# A nanobody against a DUF6894 family protein

The binder covers one face of a helix, a neighbouring loop and a little of a strand on its target, a DUF6894 family protein from Aureimonas sp. SK2. This surface mixes acidic side chains with hydrophobic patches.

Target sequence: MPRFFFHLFDGSEVVSDPEGMELAGLCEAKTEARADCRGFAVEELRSGRPFPIWSAVEICDGDGRVVHREWCRSLIPMTPIDHLRDPVAAEDAQRQAARGSRPGAGS

Starting nanobody (VHH): EVQLVESGGGLVQTGGSLRLSCTASGSIVIFRRMGWYRQVPGTQYELVAGISLTGYIKYEDSVKGRFTISRDNAKNTLYLQMNSLKPEDTGMYYCAGRRIGVPDRSWGQGTQVTVSS

Predicted complex (target, then binder):
Amino acid sequence: MPRFFFHLFDGSEVVSDPEGMELAGLCEAKTEARADCRGFAVEELRSGRPFPIWSAVEICDGDGRVVHREWCRSLIPMTPIDHLRDPVAAEDAQRQAARGSRPGAGS
Amino acid sequence: EVQLVESGGGLVQTGGSLRLSCTASGSIVIFRRMGWYRQVPGTQYELVAGISLTGYIKYEDSVKGRFTISRDNAKNTLYLQMNSLKPEDTGMYYCAGRRIGVPDRSWGQGTQVTVSS
């Protein structure tokens, strides 16, 4: 199975992954890189730093070629502006006092 | 700093079973890749079994079908179930994990597994 390496570009420097992972292909590697981006973003936010909009996980193959970059900003859903501009619909959800029916999900 | 502590090692007869546990002092979901490593005397650590946060699992060929790795994120614990043990499985077993953006692994102190014939 091919080996992929998951280097972190933190916005200025690259932190190397010296071991990589043997995965069936690039599709599986992208799944791992997205999980890595999520984990890094959570750690940055938990530590009081901004969301790492300029960070990415770089996937390299065994020859050292970058075959994909998974940008951390891709974790932010970019909805059409009409959905974001209509906060009244979101505030109308307050009339549905059932928001507290969801168990607290850890953040 | 999150610490990893192994337990469950010991002396066992050939064909026996052991279950190793690795408990983290904090949340293990910060470790994108965790694994069990063993040290062959006079050599580097060898990966025995690894598991990623997404559930990808890899075994060393000599342990496939006999060992099972799992993680319980709610208990912050990584497990290695070792069945059908052989004298060749004797060694010091270490739990280790790697966080994204941190180049070095976090290592436990190890637990001895000894398989007598």

Numbering runs sequentially along each chain, not by an antibody scheme. Every structure and binding effect described here is computed rather than measured. Each candidate is built on the running best and compared with it, and all substitutions are in the binder.

## The helix and the loop beside it

Candidate 1 makes Ile28Asn in CDR1, where the isoleucine has no steady contact with the target. What is the predicted consequence for engagement?

Result: Probably stronger engagement, and Asn28 is carried forward. It rests against target Arg46, while binder Ile30 gains contacts with target Gly39 and Val42, and binder Ser52 with target Met21. A small polar side chain may suit this charged end of the helix and let CDR1 settle closer.

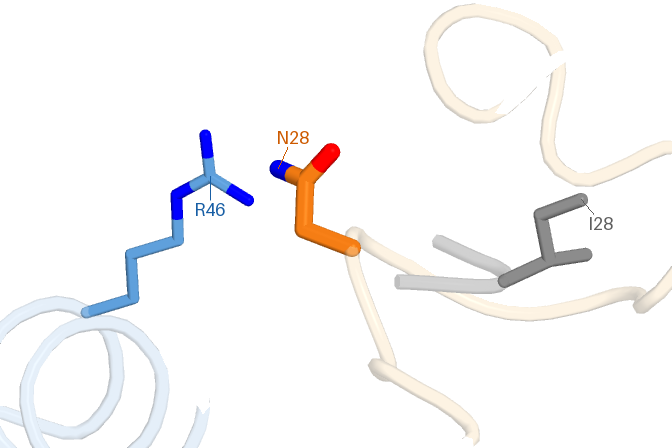
Ile28Asn near target Arg46, with the old binder laid onto the new pose, the old side chain in gray, the new one in orange and target residues in blue. Dashes in these pictures mark polar contacts in a single prediction; the discussion ignores those that don't recur across predictions.

Candidate 2 makes Thr54Asn in CDR2. The threonine lies against target Glu32 and hydrogen-bonds to it. Does predicted binding get worse or better?

Result: Better, most likely, so Asn54 stays. It keeps both interactions and also reaches target Ala35, which binder Leu53 stops pressing against. The amide probably extends farther along the helix than threonine can.

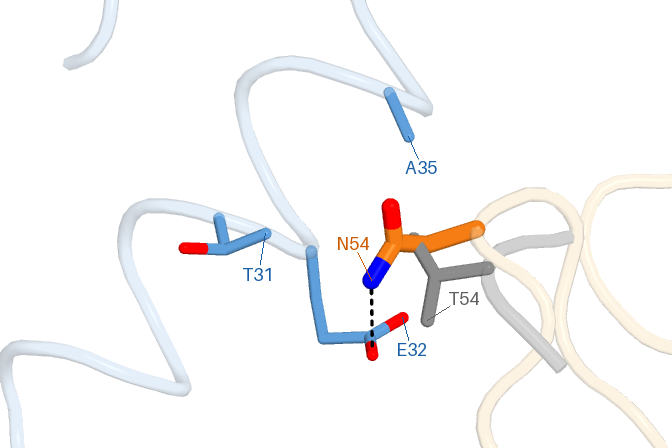
Thr54Asn with target Thr31, Glu32 and Ala35.

Candidate 3 makes Arg33Ser in CDR1. The arginine forms a salt bridge with target Asp17 and lies against Met21. Does the change help, hurt or do neither?

Result: It is predicted to hurt badly, and Arg33 stays. Serine makes no lasting contact, and binder Arg32 loses its hydrogen bond to the backbone of target Phe6. This site seems to need arginine's charge and reach.

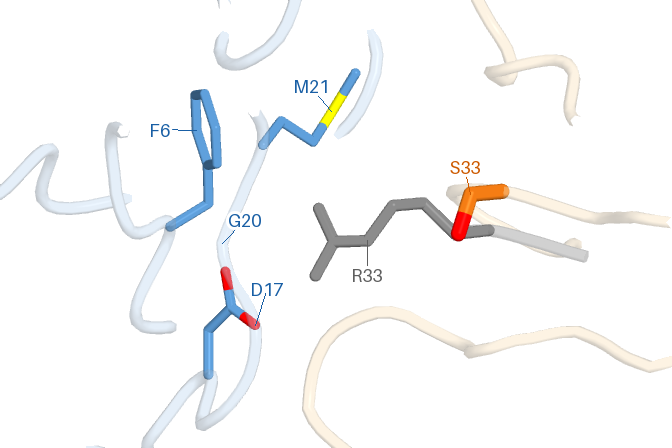
Arg33Ser with target Phe6, Asp17, Gly20 and Met21.

Candidate 4 combines Leu53Lys and Tyr56Val in CDR2. Leu53 grazes target Ala35, Asp36 and Gly39. Tyr56 lies against target Met21 and Leu23 and hydrogen-bonds to the backbone of Glu22. Is binding lost?

Result: Yes, predicted binding declines sharply, and both are dropped. Lys53 only brushes target Ala35 and Gly39, finding no salt bridge. Val56 keeps the hydrophobic contacts, but its side chain cannot hydrogen-bond. Binder Asn54 also leaves target Ala35. Either substitution, or both, could be responsible.

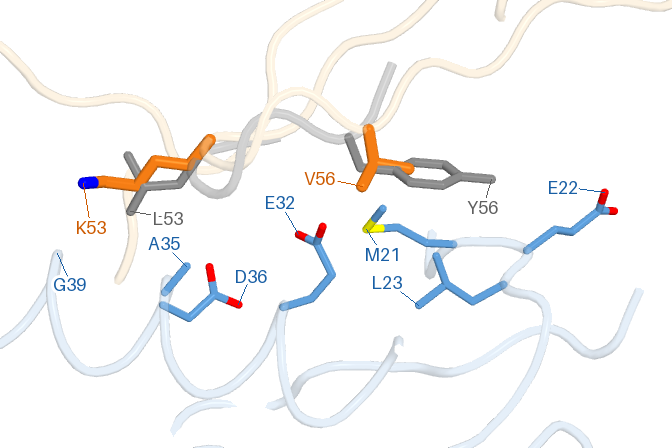
Leu53Lys and Tyr56Val with target Met21, Glu22, Leu23, Glu32, Ala35, Asp36 and Gly39.

## The target loop from Val15 to Met21

Candidate 5 makes Pro103Glu in CDR3, where the proline rests on target Val15. What should this do to engagement?

Result: Stronger engagement is predicted, and Glu103 joins the running best. It only skims target Val15 and Ser16, so the contacts do not explain the gain.

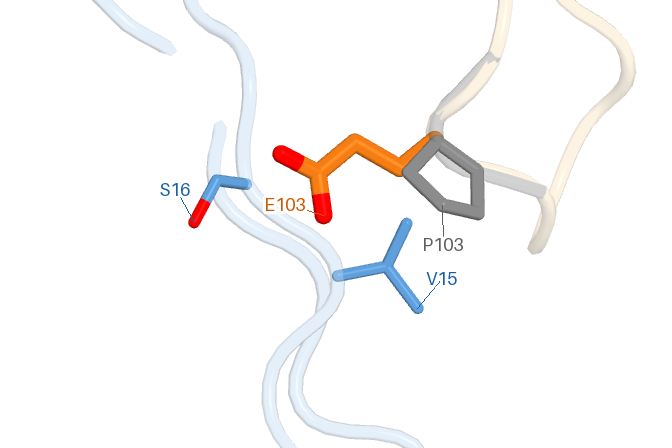
Pro103Glu with target Val15 and Ser16.

Candidate 6 makes Arg105Tyr in CDR3. The arginine forms a salt bridge with target Glu19. Is binding expected to get worse or better?

Result: Worse, most likely, so Arg105 stays. Tyrosine lies against target Glu19 and hydrogen-bonds to it, but a neutral hydroxyl is probably a poor replacement for a positive charge.

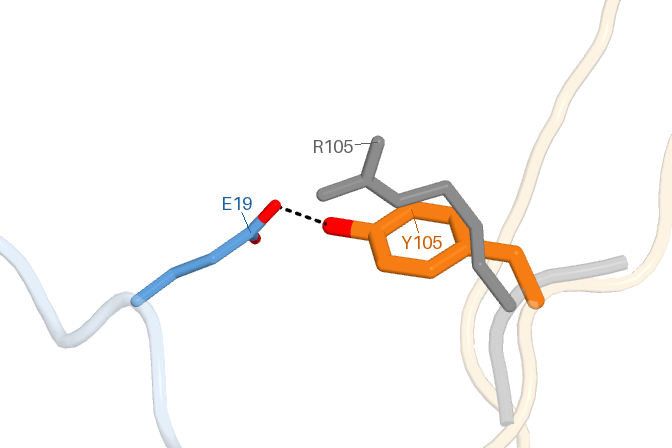
Arg105Tyr with target Glu19.

Candidate 7 makes Arg33Pro, replacing the arginine that pairs with target Asp17 and touches Met21. How would you rate it: helpful, harmful or neutral?

Result: Very harmful in the prediction, and it is discarded. No reliable pose emerges, so new contacts cannot be read. Like serine, proline lacks the charge to pair with target Asp17, and it may also distort the binder's backbone.

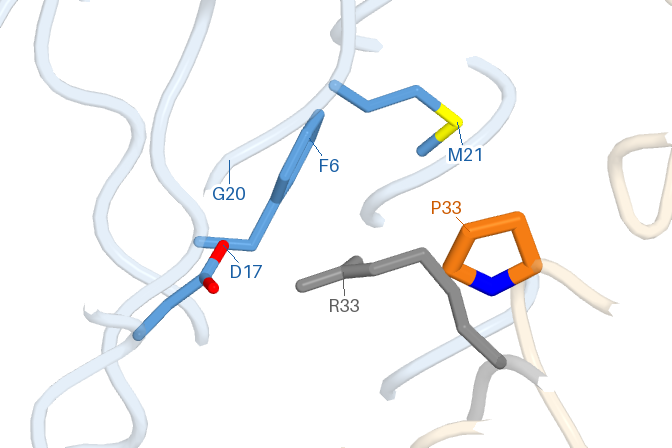
Arg33Pro with target Phe6, Asp17, Gly20 and Met21.

Candidate 8 makes Arg105His, at the arginine that pairs with target Glu19. Is binding lost?

Result: Yes, predicted binding declines, and Arg105 again stays. Histidine, shorter and mostly uncharged at neutral pH, hardly reaches target Glu19. A new salt bridge between binder Arg99 and target Glu43 does not make up the difference. Together with the tyrosine result, this suggests that charge matters here.

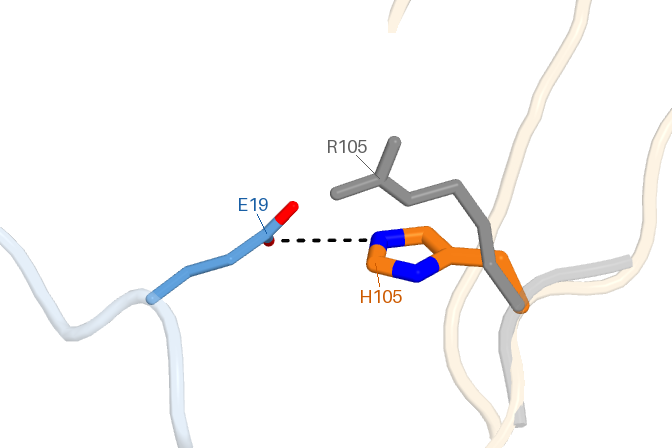
Arg105His with target Glu19.

## The two ends of the helix face

Candidate 9 combines Tyr56Thr in CDR2 with Val102Phe in CDR3. Tyr56 touches target Met21 and Leu23 and bonds to the Glu22 backbone, while Val102 grazes target Val15. What is the predicted consequence for engagement?

Result: Probably stronger engagement, and both are carried forward. Thr56 keeps target Met21, gives up Leu23 and Glu22, and hydrogen-bonds to Glu32, something the similarly shaped valine could not do. Phe102 still only grazes target Val15, and binder Arg98 gains packing against target Glu19. The new hydrogen bond is a plausible contributor, but neither substitution is tested alone.

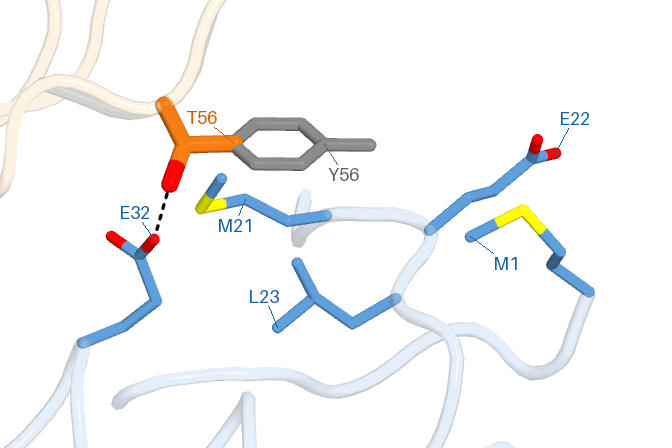
Tyr56Thr with target Met1, Met21, Glu22, Leu23 and Glu32.

Candidate 10 makes Ile30Val in CDR1. The isoleucine sits against target Gly39, Val42 and Glu43. Does predicted binding get worse or better?

Result: Most likely neither, and the running best keeps Ile30. Valine holds on to target Gly39 and Glu43 but loses Val42, and binder Ile100 loses its contact with target Gly39. A slightly smaller branched side chain apparently covers enough of this patch.

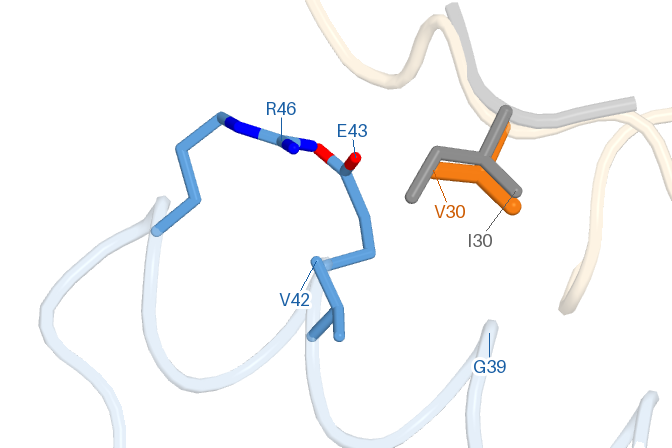
Ile30Val with target Gly39, Val42, Glu43 and Arg46.

Candidate 11 makes Val29Leu in CDR1, where the valine just brushes target Glu43. Does it help, hurt or do neither?

Result: It is predicted to hurt greatly, and Val29 stays. Leucine finds no steady contact, and the pose shifts. Binder Asn28 loses target Glu43, and binder Ile30 loses both Val42 and Glu43. Valine may support the shape of CDR1, so that its neighbours can reach the helix.

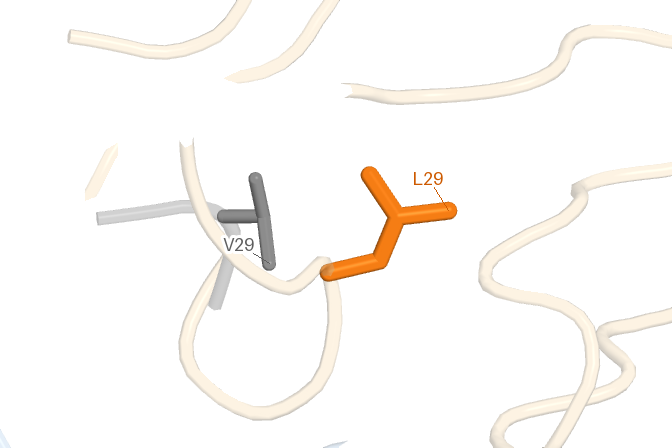
Val29Leu, with the old binder laid onto the new pose and no target residue close enough to be drawn.

## Around target Glu32 and Val15

Candidate 12 combines Asn54Thr and Phe102Gln. In the running best, Asn54 lies against target Thr31, Glu32 and Ala35, and Phe102 lightly touches target Val15. Is binding lost?

Result: Yes, predicted binding falls steeply, and neither is kept. Thr54 touches target Thr31 and Glu32 and hydrogen-bonds to the latter, but misses Ala35. Gln102 touches target Val15 as lightly as phenylalanine does. This pair alone cannot show which substitution is responsible.

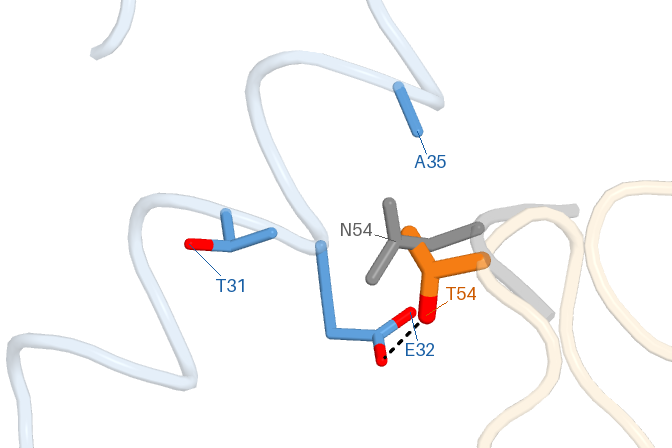
Asn54Thr with target Thr31, Glu32 and Ala35.

Candidate 13 makes Asn54Thr by itself, replacing the asparagine that spans target Thr31, Glu32 and Ala35. What is the predicted consequence for engagement?

Result: Probably much weaker engagement, so Asn54 stays. Threonine again gains a hydrogen bond to target Glu32 and loses Ala35. This substitution is enough to produce a large drop, leaving the effect of Gln102 unknown. As in candidate 2, reach along the helix may be what favors asparagine, and an added hydrogen bond does not guarantee a gain.

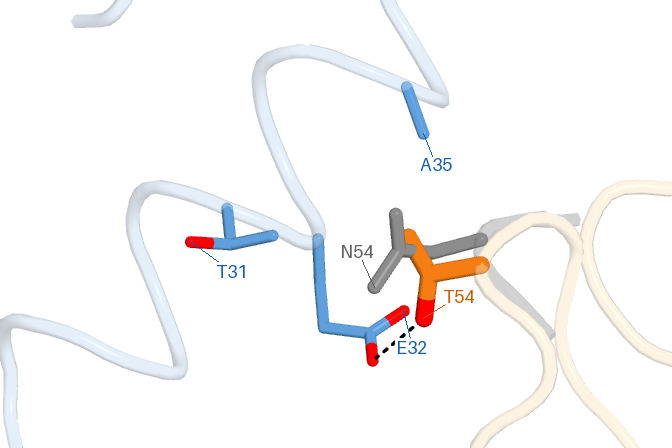
Asn54Thr as a single substitution, with target Thr31, Glu32 and Ala35.

Candidate 14 makes Ser52Gly in CDR2. The serine touches target Met21 and hydrogen-bonds to Glu32. Is binding expected to get worse or better?

Result: Much worse, most likely, and Ser52 stays. Glycine loses both interactions and is left in faint contact with target Glu32. The missing hydroxyl probably matters, and glycine may also loosen the loop.

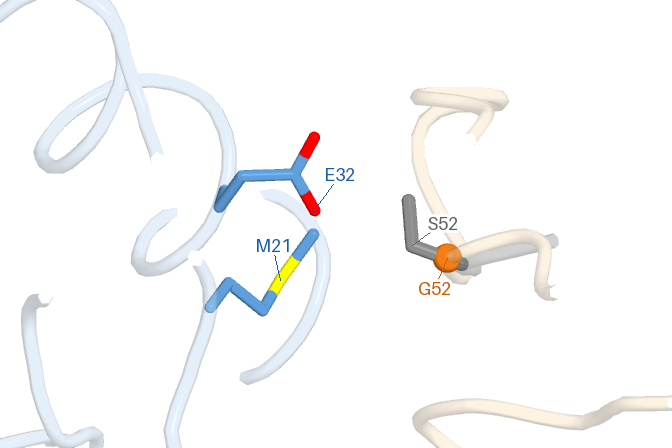
Ser52Gly with target Met21 and Glu32.

Candidate 15 combines Ser52Tyr and Leu53Pro. Ser52 contacts target Met21 and Glu32, while Leu53 skims target Ala35, Asp36 and Gly39. How would you rate the pair: helpful, harmful or neutral?

Result: Very harmful in the prediction, and both are dropped. The binder has no dependable pose. Tyrosine may be too bulky for serine's place, and proline may bend CDR2, but their effects cannot be separated.

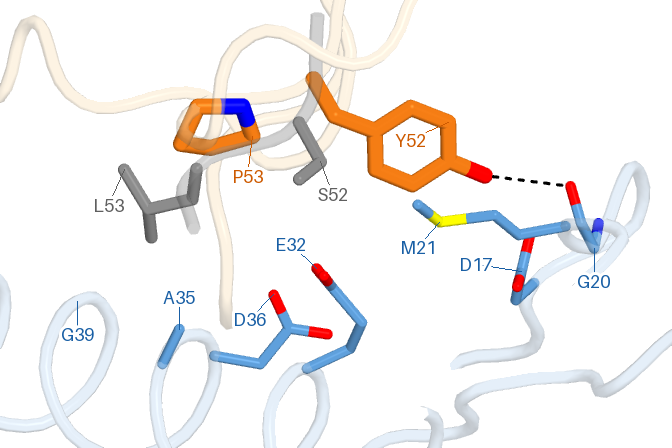
Ser52Tyr and Leu53Pro with target Asp17, Gly20, Met21, Glu32, Ala35, Asp36 and Gly39.

Candidate 16 makes Phe102Tyr in CDR3, where the phenylalanine grazes target Val15. Is binding lost?

Result: No, predicted binding is about the same, and the running best keeps Phe102. Tyrosine makes the same light contact, and its hydroxyl appears to find no partner on the target.

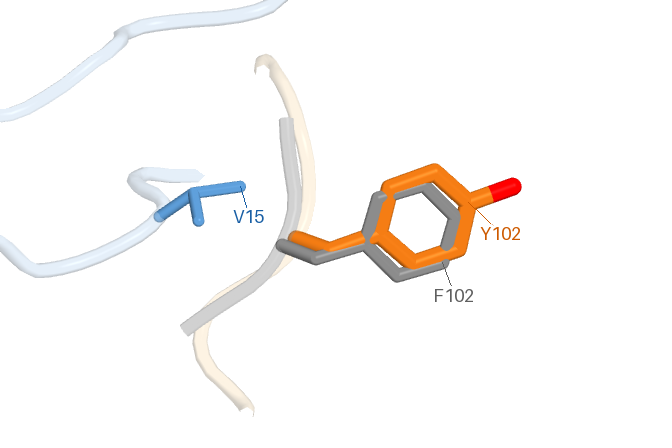
Phe102Tyr with target Val15.

## The whole interface

The best design overall is candidate 9, which carries Ile28Asn, Thr54Asn, Tyr56Thr, Val102Phe and Pro103Glu. Its predicted binding is far better than that of the starting nanobody, and its interface is modelled with confidence.

Final sequence: EVQLVESGGGLVQTGGSLRLSCTASGSNVIFRRMGWYRQVPGTQYELVAGISLNGTIKYEDSVKGRFTISRDNAKNTLYLQMNSLKPEDTGMYYCAGRRIGFEDRSWGQGTQVTVSS

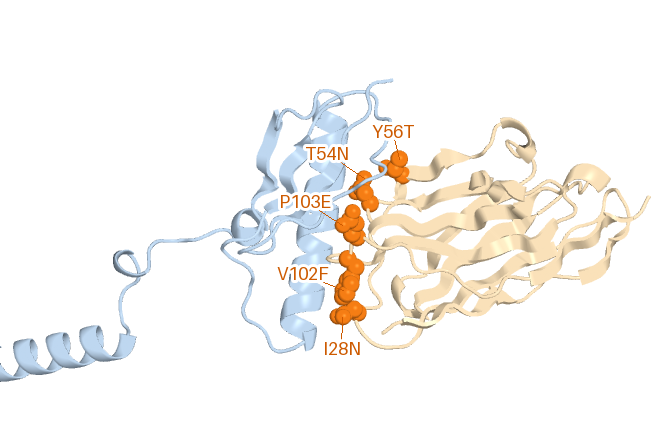
The whole final complex, with the target in pale blue, the binder in pale orange and the side chains that differ from the start as orange spheres.

## What this target wants from a binder

The predictions favor long, positive side chains facing the target's acidic loop: binder Arg33 against target Asp17 and Met21, and binder Arg105 against target Glu19. Binder Arg32 and Arg98 also form salt bridges, with target Asp36 and Glu19 respectively, though neither is varied here.

Around target Glu32, they favor small polar residues. Binder Ser52 and Thr56 hydrogen-bond to it and touch target Met21, while binder Asn54 reaches along the helix to Ala35. The support for Thr56 comes only from its pairing with Phe102.

Farther along the helix, they favor asparagine at binder position 28, valine at 29, and isoleucine or valine at 30. Binder Ile100, which is not varied, covers target Asp36, Gly39 and Phe40. At the edge near target Val15, phenylalanine and tyrosine do about equally well at binder position 102, and glutamate is preferred to proline at 103.

The predictions argue against removing the positive charge at binder position 33 or 105, putting leucine at 29 or glycine at 52, and returning to threonine at 54. They also disfavor the pairs Leu53Lys with Tyr56Val and Ser52Tyr with Leu53Pro.